# Fitting a nanobody to an archaeal Roadblock/LAMTOR2 domain

An exposed patch of isoleucine and alanine poses an awkward chemical problem. It offers plenty of greasy surface to bury but few directional interactions to hold a partner in register, and a binder also has to live with the polar and charged groups nearby. The site here, spread over helix and strand in an archaeal Roadblock/LAMTOR2 domain-containing protein, was of that kind.

Target sequence: MEATCMPRKKKTVQNLAAVTEPLTVETSTNDLRARLDEIKAYDSVIGYILRNSTSAAIDLKDPTKIIDYAILSSSALDASQKMSELFNLGDVKDIIVEGKDVKVLSLTVDENKISVFMEKNADCGKILKKLRVA

Starting nanobody: QVQLAESGGGLVQAGGSLRLSCAASGRTDTIKHLGWFRQAPGKERDFVAGILLDFNYPYYADSVKGRFTITRDNYKNTLYLQMDSLKPEDTAVYYCKGDVLRGPYGEIYDVWGQGTLVTVSS

Backbone model:
Amino acid sequence: MEATCMPRKKKTVQNLAAVTEPLTVETSTNDLRARLDEIKAYDSVIGYILRNSTSAAIDLKDPTKIIDYAILSSSALDASQKMSELFNLGDVKDIIVEGKDVKVLSLTVDENKISVFMEKNADCGKILKKLRVA
Amino acid sequence: QVQLAESGGGLVQAGGSLRLSCAASGRTDTIKHLGWFRQAPGKERDFVAGILLDFNYPYYADSVKGRFTITRDNYKNTLYLQMDSLKPEDTAVYYCKGDVLRGPYGEIYDVWGQGTLVTVSS
């Protein structure tokens, strides 16, 4: 799904490198995108952010919250990385931040950083199962 | 501390083009979002366009989509707003706004430039 509330011309953004040729890695990224689109169809899911070194996709139910959710996503992933480094935990599998009204699940799959935003009572286990590649 | 300075405003005829600059200085590594807002006389400040810096992800208000383009020069810490096909309705003071995150527990606060006037004549 390519629909966003933010009309971004992906090929005209100078600092966003387009992945021009699909490889096995791009097939994996396209598969993640498809899983995220299925997850977004859940009633309890507010939206998601998917990014890697060359591209980003953001799909939020309420685009007016893009700054807050982007900062939340970056901060959660940064915190998990810092904790892993400080305590020598290795690769962090995921992090869940649960607030009053919103919960964010953040994880890294291969080189893709993912945040899924959802209602407080959403089932993170179900979402993790859909995203994890064992 | 972060400081923002806008430049590039002026008078232009309808259908013309103008490029605004927002130069960021100070602790620019703490900026998470840079954006443009505008305020016409007697109206509230309206969002025009912005970029999520960590994501390199620009986005636009519907009223300017396809006419305005954000670019940036990371070397100069400068955000640009290229404004094409300008209309009299685009006449406003244009402000650059930064969303800044500081410290390990993160406090988010706004930084605003002083604004630059754009006048689009018929």

Every structure and every effect on binding described here was computed, not measured. Residues are numbered sequentially along each chain, with no antibody numbering scheme. Each mutant was made from the best design so far and compared with it.

## N56K

Binder N56, in CDR2, had no consistent contact with the target. With lysine there, predicted affinity was lower than for the starting design. The lysine found no steady partner either, and the binder shifted on the target. The contacts did not explain the loss.

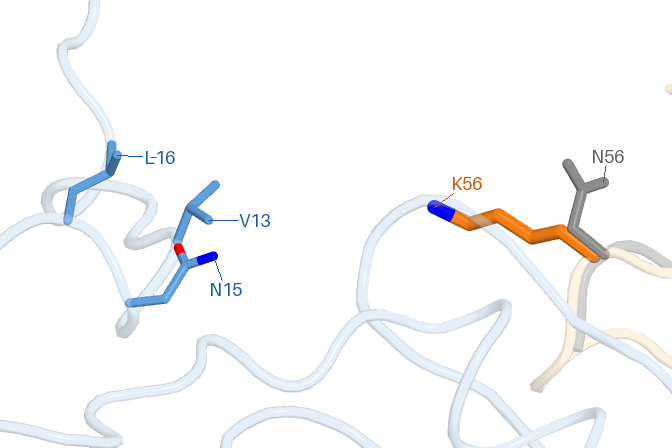
N56K near target V13, N15 and L16, with the old side chain in gray, the new one in orange and target residues in blue. Only one of the repeated predictions is pictured each time, with dashes for its possible hydrogen bonds; a bond that most other predictions lack is treated as absent in the text.

## L52R + F55Q

In the binder's CDR2, L52 lay against target I66, I67 and A70, while F55 covered target I49, R51 and A70. The double mutant ranked far worse and could not be placed reliably on the target. Trading two hydrophobic groups for a charge and an amide probably spoiled the packing, though their separate effects were unknown.

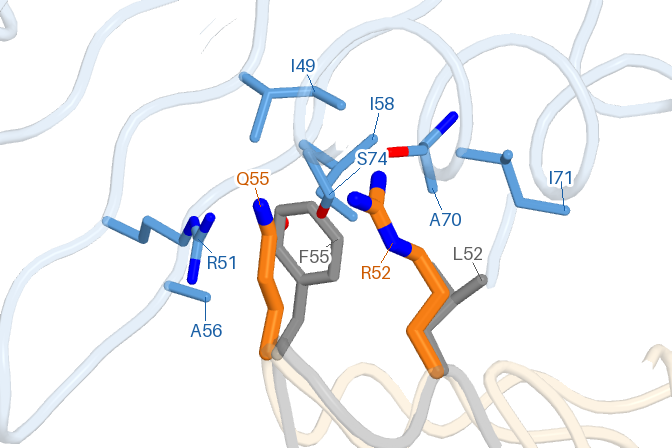
L52R + F55Q overlaid on the earlier pose, with target residues including I49, R51 and A70.

## L52R + Y57T

Arginine again replaced the leucine facing target I66, I67 and A70, now alongside threonine at CDR2 Y57, whose ring touched target I58 and I66. Predicted binding was greatly reduced, and no dependable binding mode emerged. A charge on nonpolar surface, the missing ring, or both could have been responsible.

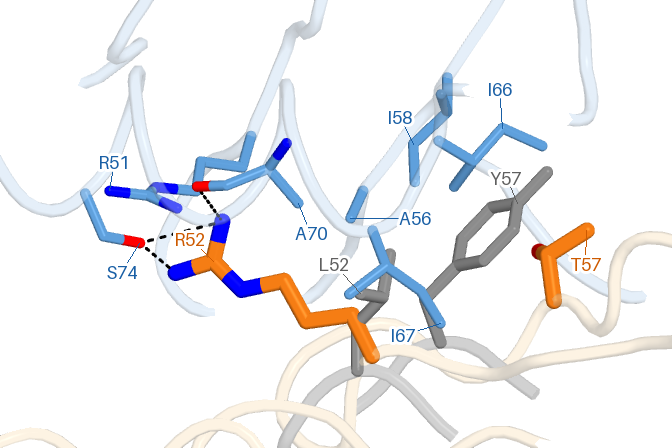
L52R + Y57T, with target residues including I58, I66, I67 and A70.

## K32Y + Y57A

Binder K32, in CDR1, rested on target I71, and binder Y57 spanned target I58 and I66. Adding a ring at the first position while removing it from the second was predicted to be strongly deleterious. The modelled complex was too uncertain to interpret. Alanine may have left a gap over the isoleucines, but the new tyrosine could also have contributed.

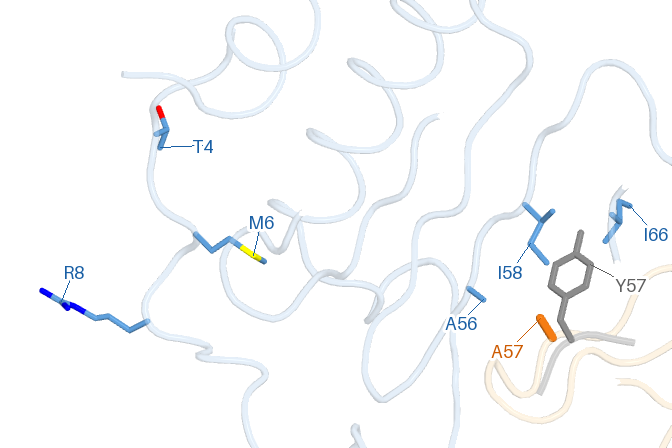
Y57A, with target residues including A56, I58 and I66.

## D99N

The binder's CDR3 placed D99 against target I67. Converting the acid to an amide left predicted binding essentially unchanged, and the starting design was retained. Asparagine touched the same isoleucine in a shifted pose, suggesting that this contact did not need a negative charge.

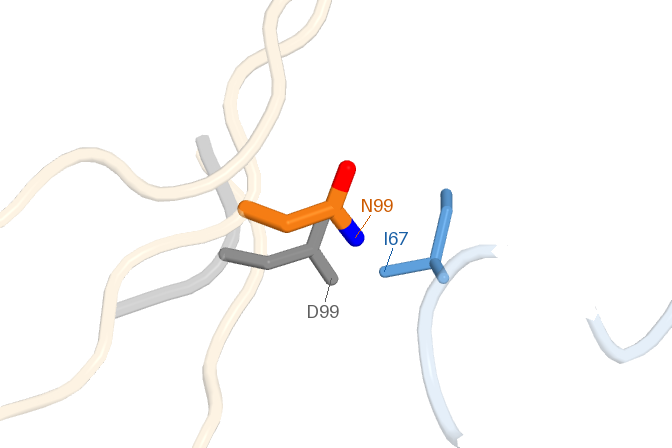
D99N beside target I67.

## N56S + Y57P

These mutations changed CDR2 neighbors: N56, which lacked a steady partner, and Y57, which sat on target I58 and I66. Predicted affinity was much lower, with no trustworthy pose. Proline removed the aromatic surface and may also have distorted the loop, although its effect was not separated from the serine's.

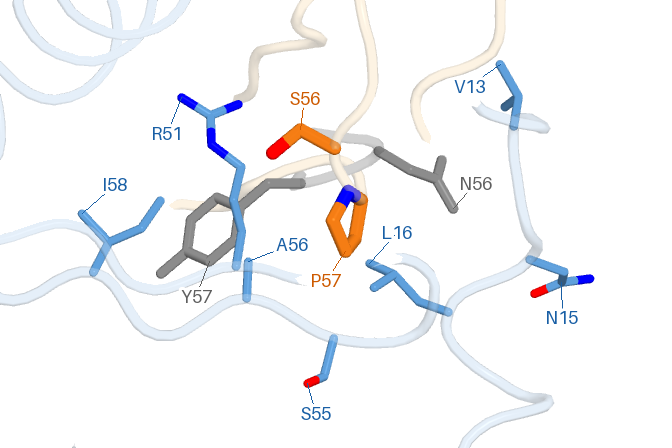
N56S + Y57P, with target residues including R51, A56 and I58.

## L101H

Binder L101, in CDR3, only grazed target I71 and S75. The histidine mutant ranked worse. Its ring actually made fuller contact with target I71 as the pose moved, so closer contact alone was not enough. One possible cost was stripping water from a polar ring against an aliphatic side chain.

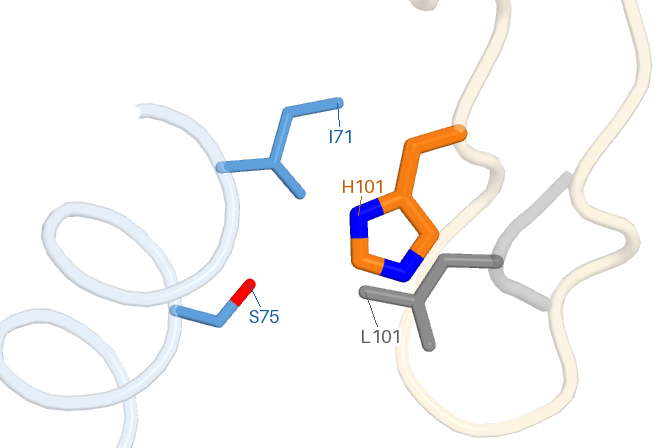
L101H beside target I71 and S75.

## P58V

Binder P58 sat between the contacting tyrosines Y57 and Y59 in CDR2 without steadily touching the target itself. Valine was predicted to be beneficial, and this mutant became the best design so far.

V58 made no lasting contact either, but the pose changed, and in this design binder Y57 also reached target A56 while binder F55 reached target S74. Releasing proline's backbone constraint may have let the neighboring rings settle better.

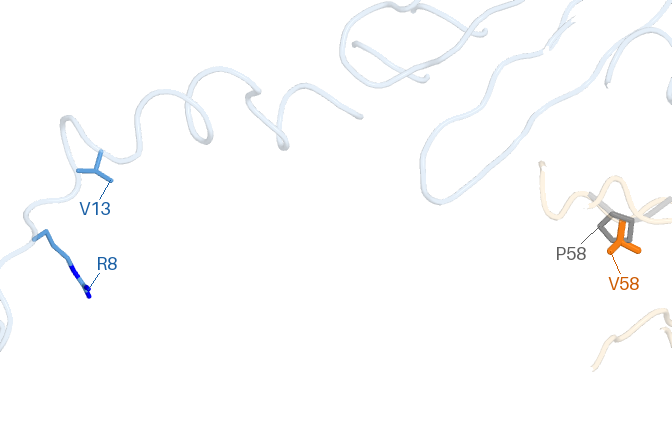
P58V with target R8 and V13.

## Y57K + L101Q

On the P58V background, binder Y57 contacted target A56, I58 and I66, and binder L101 brushed target I71 and S75. Lysine and glutamine together were predicted to destabilize the complex severely. No reliable arrangement was found. Both mutations brought strongly polar groups to mostly nonpolar surface, which was a plausible cause.

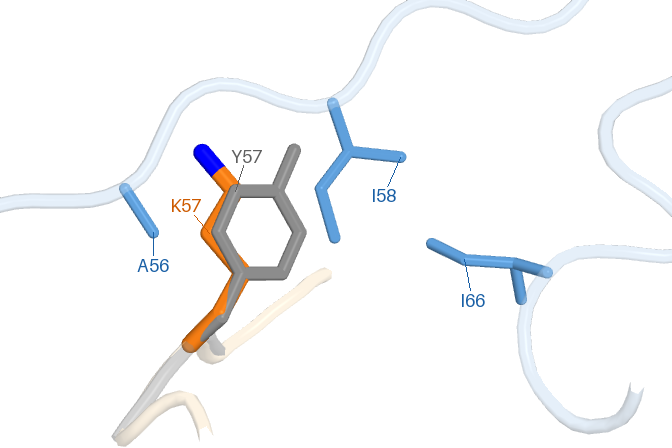
Y57K superimposed on the earlier pose, with target A56, I58 and I66.

## H33V + F55D

Binder H33, in CDR1, leaned on target I67, while binder F55 lay across target I49, R51, A70 and S74. This pair of mutations ranked far worse and left the binding geometry unresolved. Aspartate might look like a partner for target R51, but any attraction apparently failed to offset the lost ring, the histidine replacement, or both.

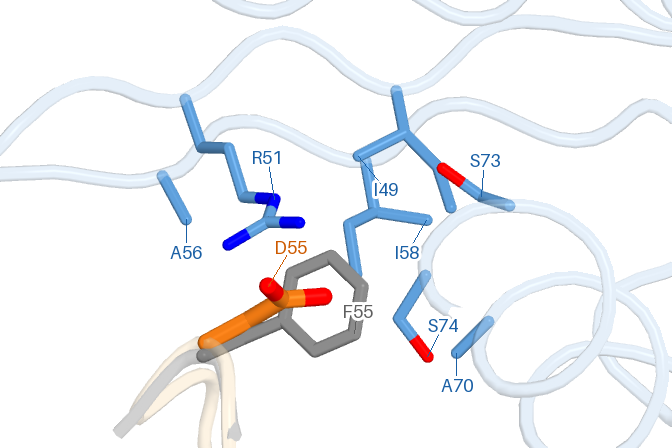
F55D placed on the earlier pose, with target residues including I49, R51, A70 and S74.

## I108K

Binder I108, in CDR3, made a hydrophobic contact with target I71. Predicted affinity was higher with lysine, and I108K was carried forward with P58V.

In the adjusted pose, K108 still lay against target I71 and also formed a salt bridge with target D68. Lysine probably suited this boundary because its methylene chain could cover the isoleucine while its charged tip reached the acid.

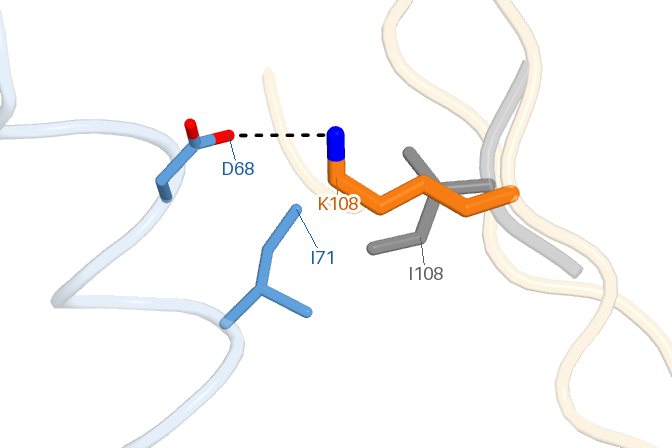
I108K with target D68 and I71, the old binder superimposed on the new pose.

## K32F

Phenylalanine replaced the CDR1 lysine that rested on target I71. The mutation was predicted to be neutral and was not kept.

F32 touched target I67 as well as I71, and the binder moved. Binder Y57 gained a contact with target A57 and a hydrogen bond to the backbone of target I58, while binder F55 lost target S74. These changes may have roughly cancelled.

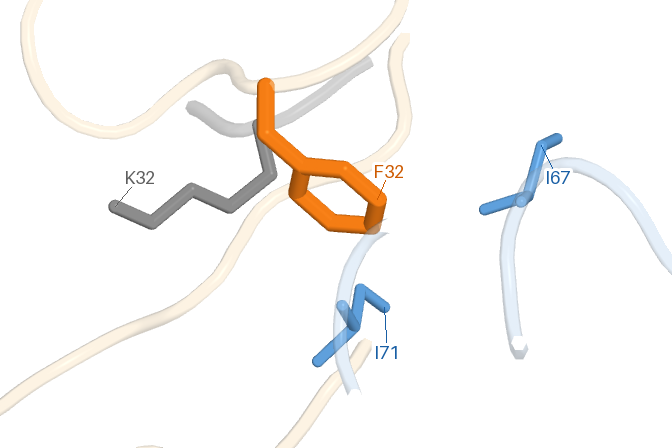
K32F beside target I67 and I71.

## Y57N + D99E

This mutant put a small amide in place of binder Y57, which covered target A56, I58 and I66, and lengthened binder D99, next to target I67. Predicted binding was sharply reduced, and new contacts could not be assigned with confidence. Loss of the ring was a reasonable suspect, as in earlier pairs, but glutamate was never tested alone.

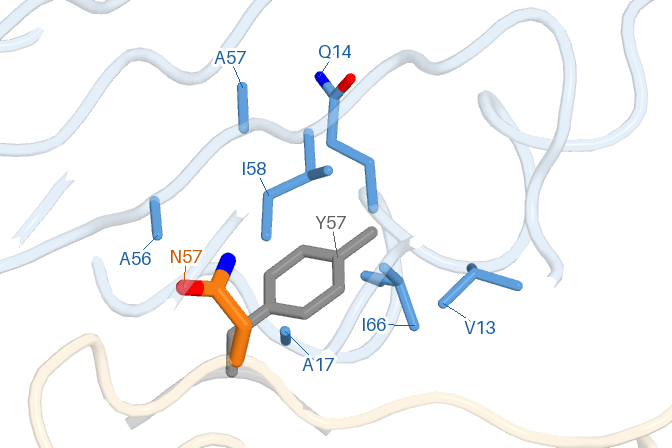
Y57N overlaid on the earlier pose, with target residues including A56, I58 and I66.

## L53I

Binder L53 lay in CDR2 but had no regular partner on the target. Its isomer ranked about the same, so leucine stayed. Isoleucine did not engage the target either, consistent with a conservative change outside the contact surface.

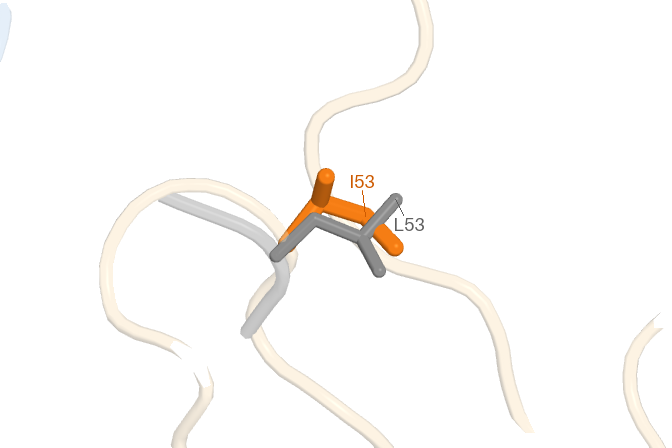
L53I, with no target residue near enough to be drawn.

## Y57F

This mutation removed only the hydroxyl from the binder tyrosine lying on target A56, I58 and I66. It was predicted to be deleterious. Phenylalanine kept those contacts and added target A3 in a shifted pose, so lost packing partners did not account for the result. The hydroxyl may have helped orient the ring or suited its partly polar surroundings.

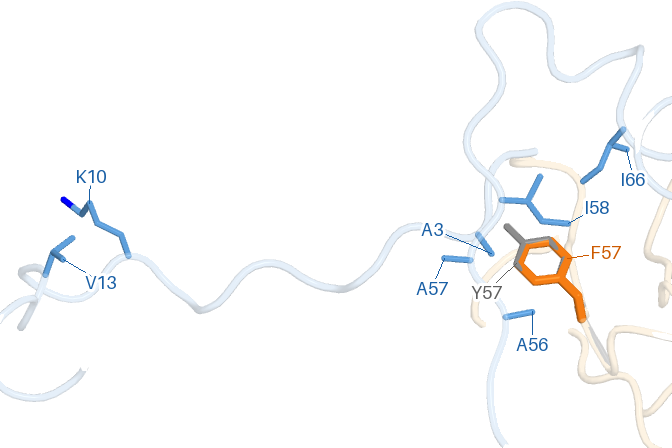
Y57F, with target residues including A3, A56, I58 and I66.

## H33N

Asparagine replaced the CDR1 histidine that touched target I67. Predicted binding was about unchanged, and histidine was retained. N33 preserved the contact, while binder L52 regained target I67 and binder F55 lost a contact it had acquired with target I58. The imidazole ring therefore seemed dispensable.

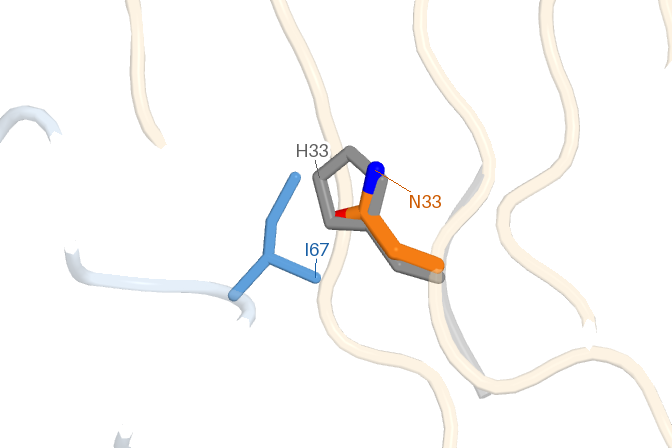
H33N beside target I67.

## K32F + G106R

The mutation of binder K32, over target I71, returned together with arginine at G106, a CDR3 position with no stable target contact. The pair was predicted to stabilize the complex and became the best design so far.

Binder R106 hydrogen-bonded to target S74 and S75 and formed a salt bridge with target D78. In the shifted pose, binder F32 covered target A70, I71 and S74, and binder L101 settled onto target I71. Meanwhile, binder F55 lost target I58, and binder K108 gave up its salt bridge with target D68.

Because K32F alone had been neutral on the same background, the gain appeared to need the arginine, whose long reach and hydrogen-bond donors suited this polar stretch of helix. Whether arginine in turn needed F32 was not tested.

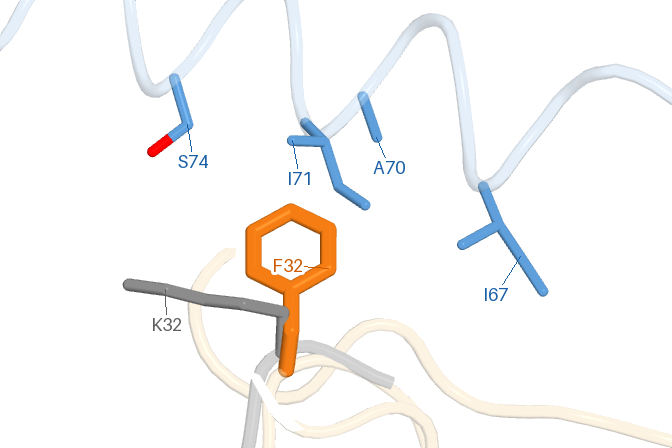
K32F with target I67, A70, I71 and S74.

## K32F + P58V + G106R + I108K

The best design overall carried these four mutations. It ranked far better than the starting nanobody, and its interface was predicted with confidence.

Final sequence: QVQLAESGGGLVQAGGSLRLSCAASGRTDTIFHLGWFRQAPGKERDFVAGILLDFNYVYYADSVKGRFTITRDNYKNTLYLQMDSLKPEDTAVYYCKGDVLRGPYREKYDVWGQGTLVTVSS

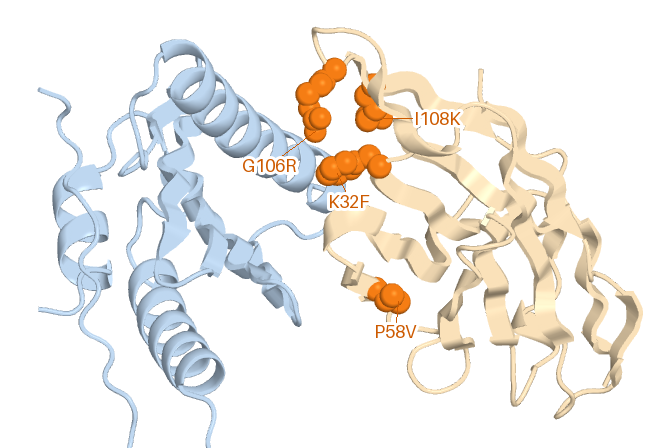
The whole final complex, with the target in pale blue, the binder in pale orange and side chains that differ from the start as orange spheres.

## What the predictions favored for this target

The predictions favored a hydrophobic, aromatic CDR2 at the center of the interface. In the final model, binder L52 lay on target I66 and A70, binder F55 on target I49, R51, A70 and S74, binder Y57 on target A56 and I58, and binder Y59 on target I66. The evidence was most direct for Y57, where even phenylalanine lowered predicted affinity. L52 and F55 were changed only in double mutants, and Y59 was never varied.

Around that center, they favored long, positive CDR3 side chains near the acids of the target helix: arginine at binder position 106, reaching target S74, S75 and D78, and lysine at 108, lying on target I71, although its salt bridge depended on the pose. Binder F32 and L101 also covered that isoleucine. Over target I67, binder positions 33 and 99 each tolerated asparagine, and at binder position 58 valine was preferred to proline despite making no steady contact.

The predictions argued against small, polar or charged replacements for binder L52, F55 and Y57, since every double mutant containing one ranked far worse. Lysine at binder position 56 and histidine at 101 were also disfavored. Added positive charge improved predicted binding only where it found an acidic partner and left the hydrophobic center intact.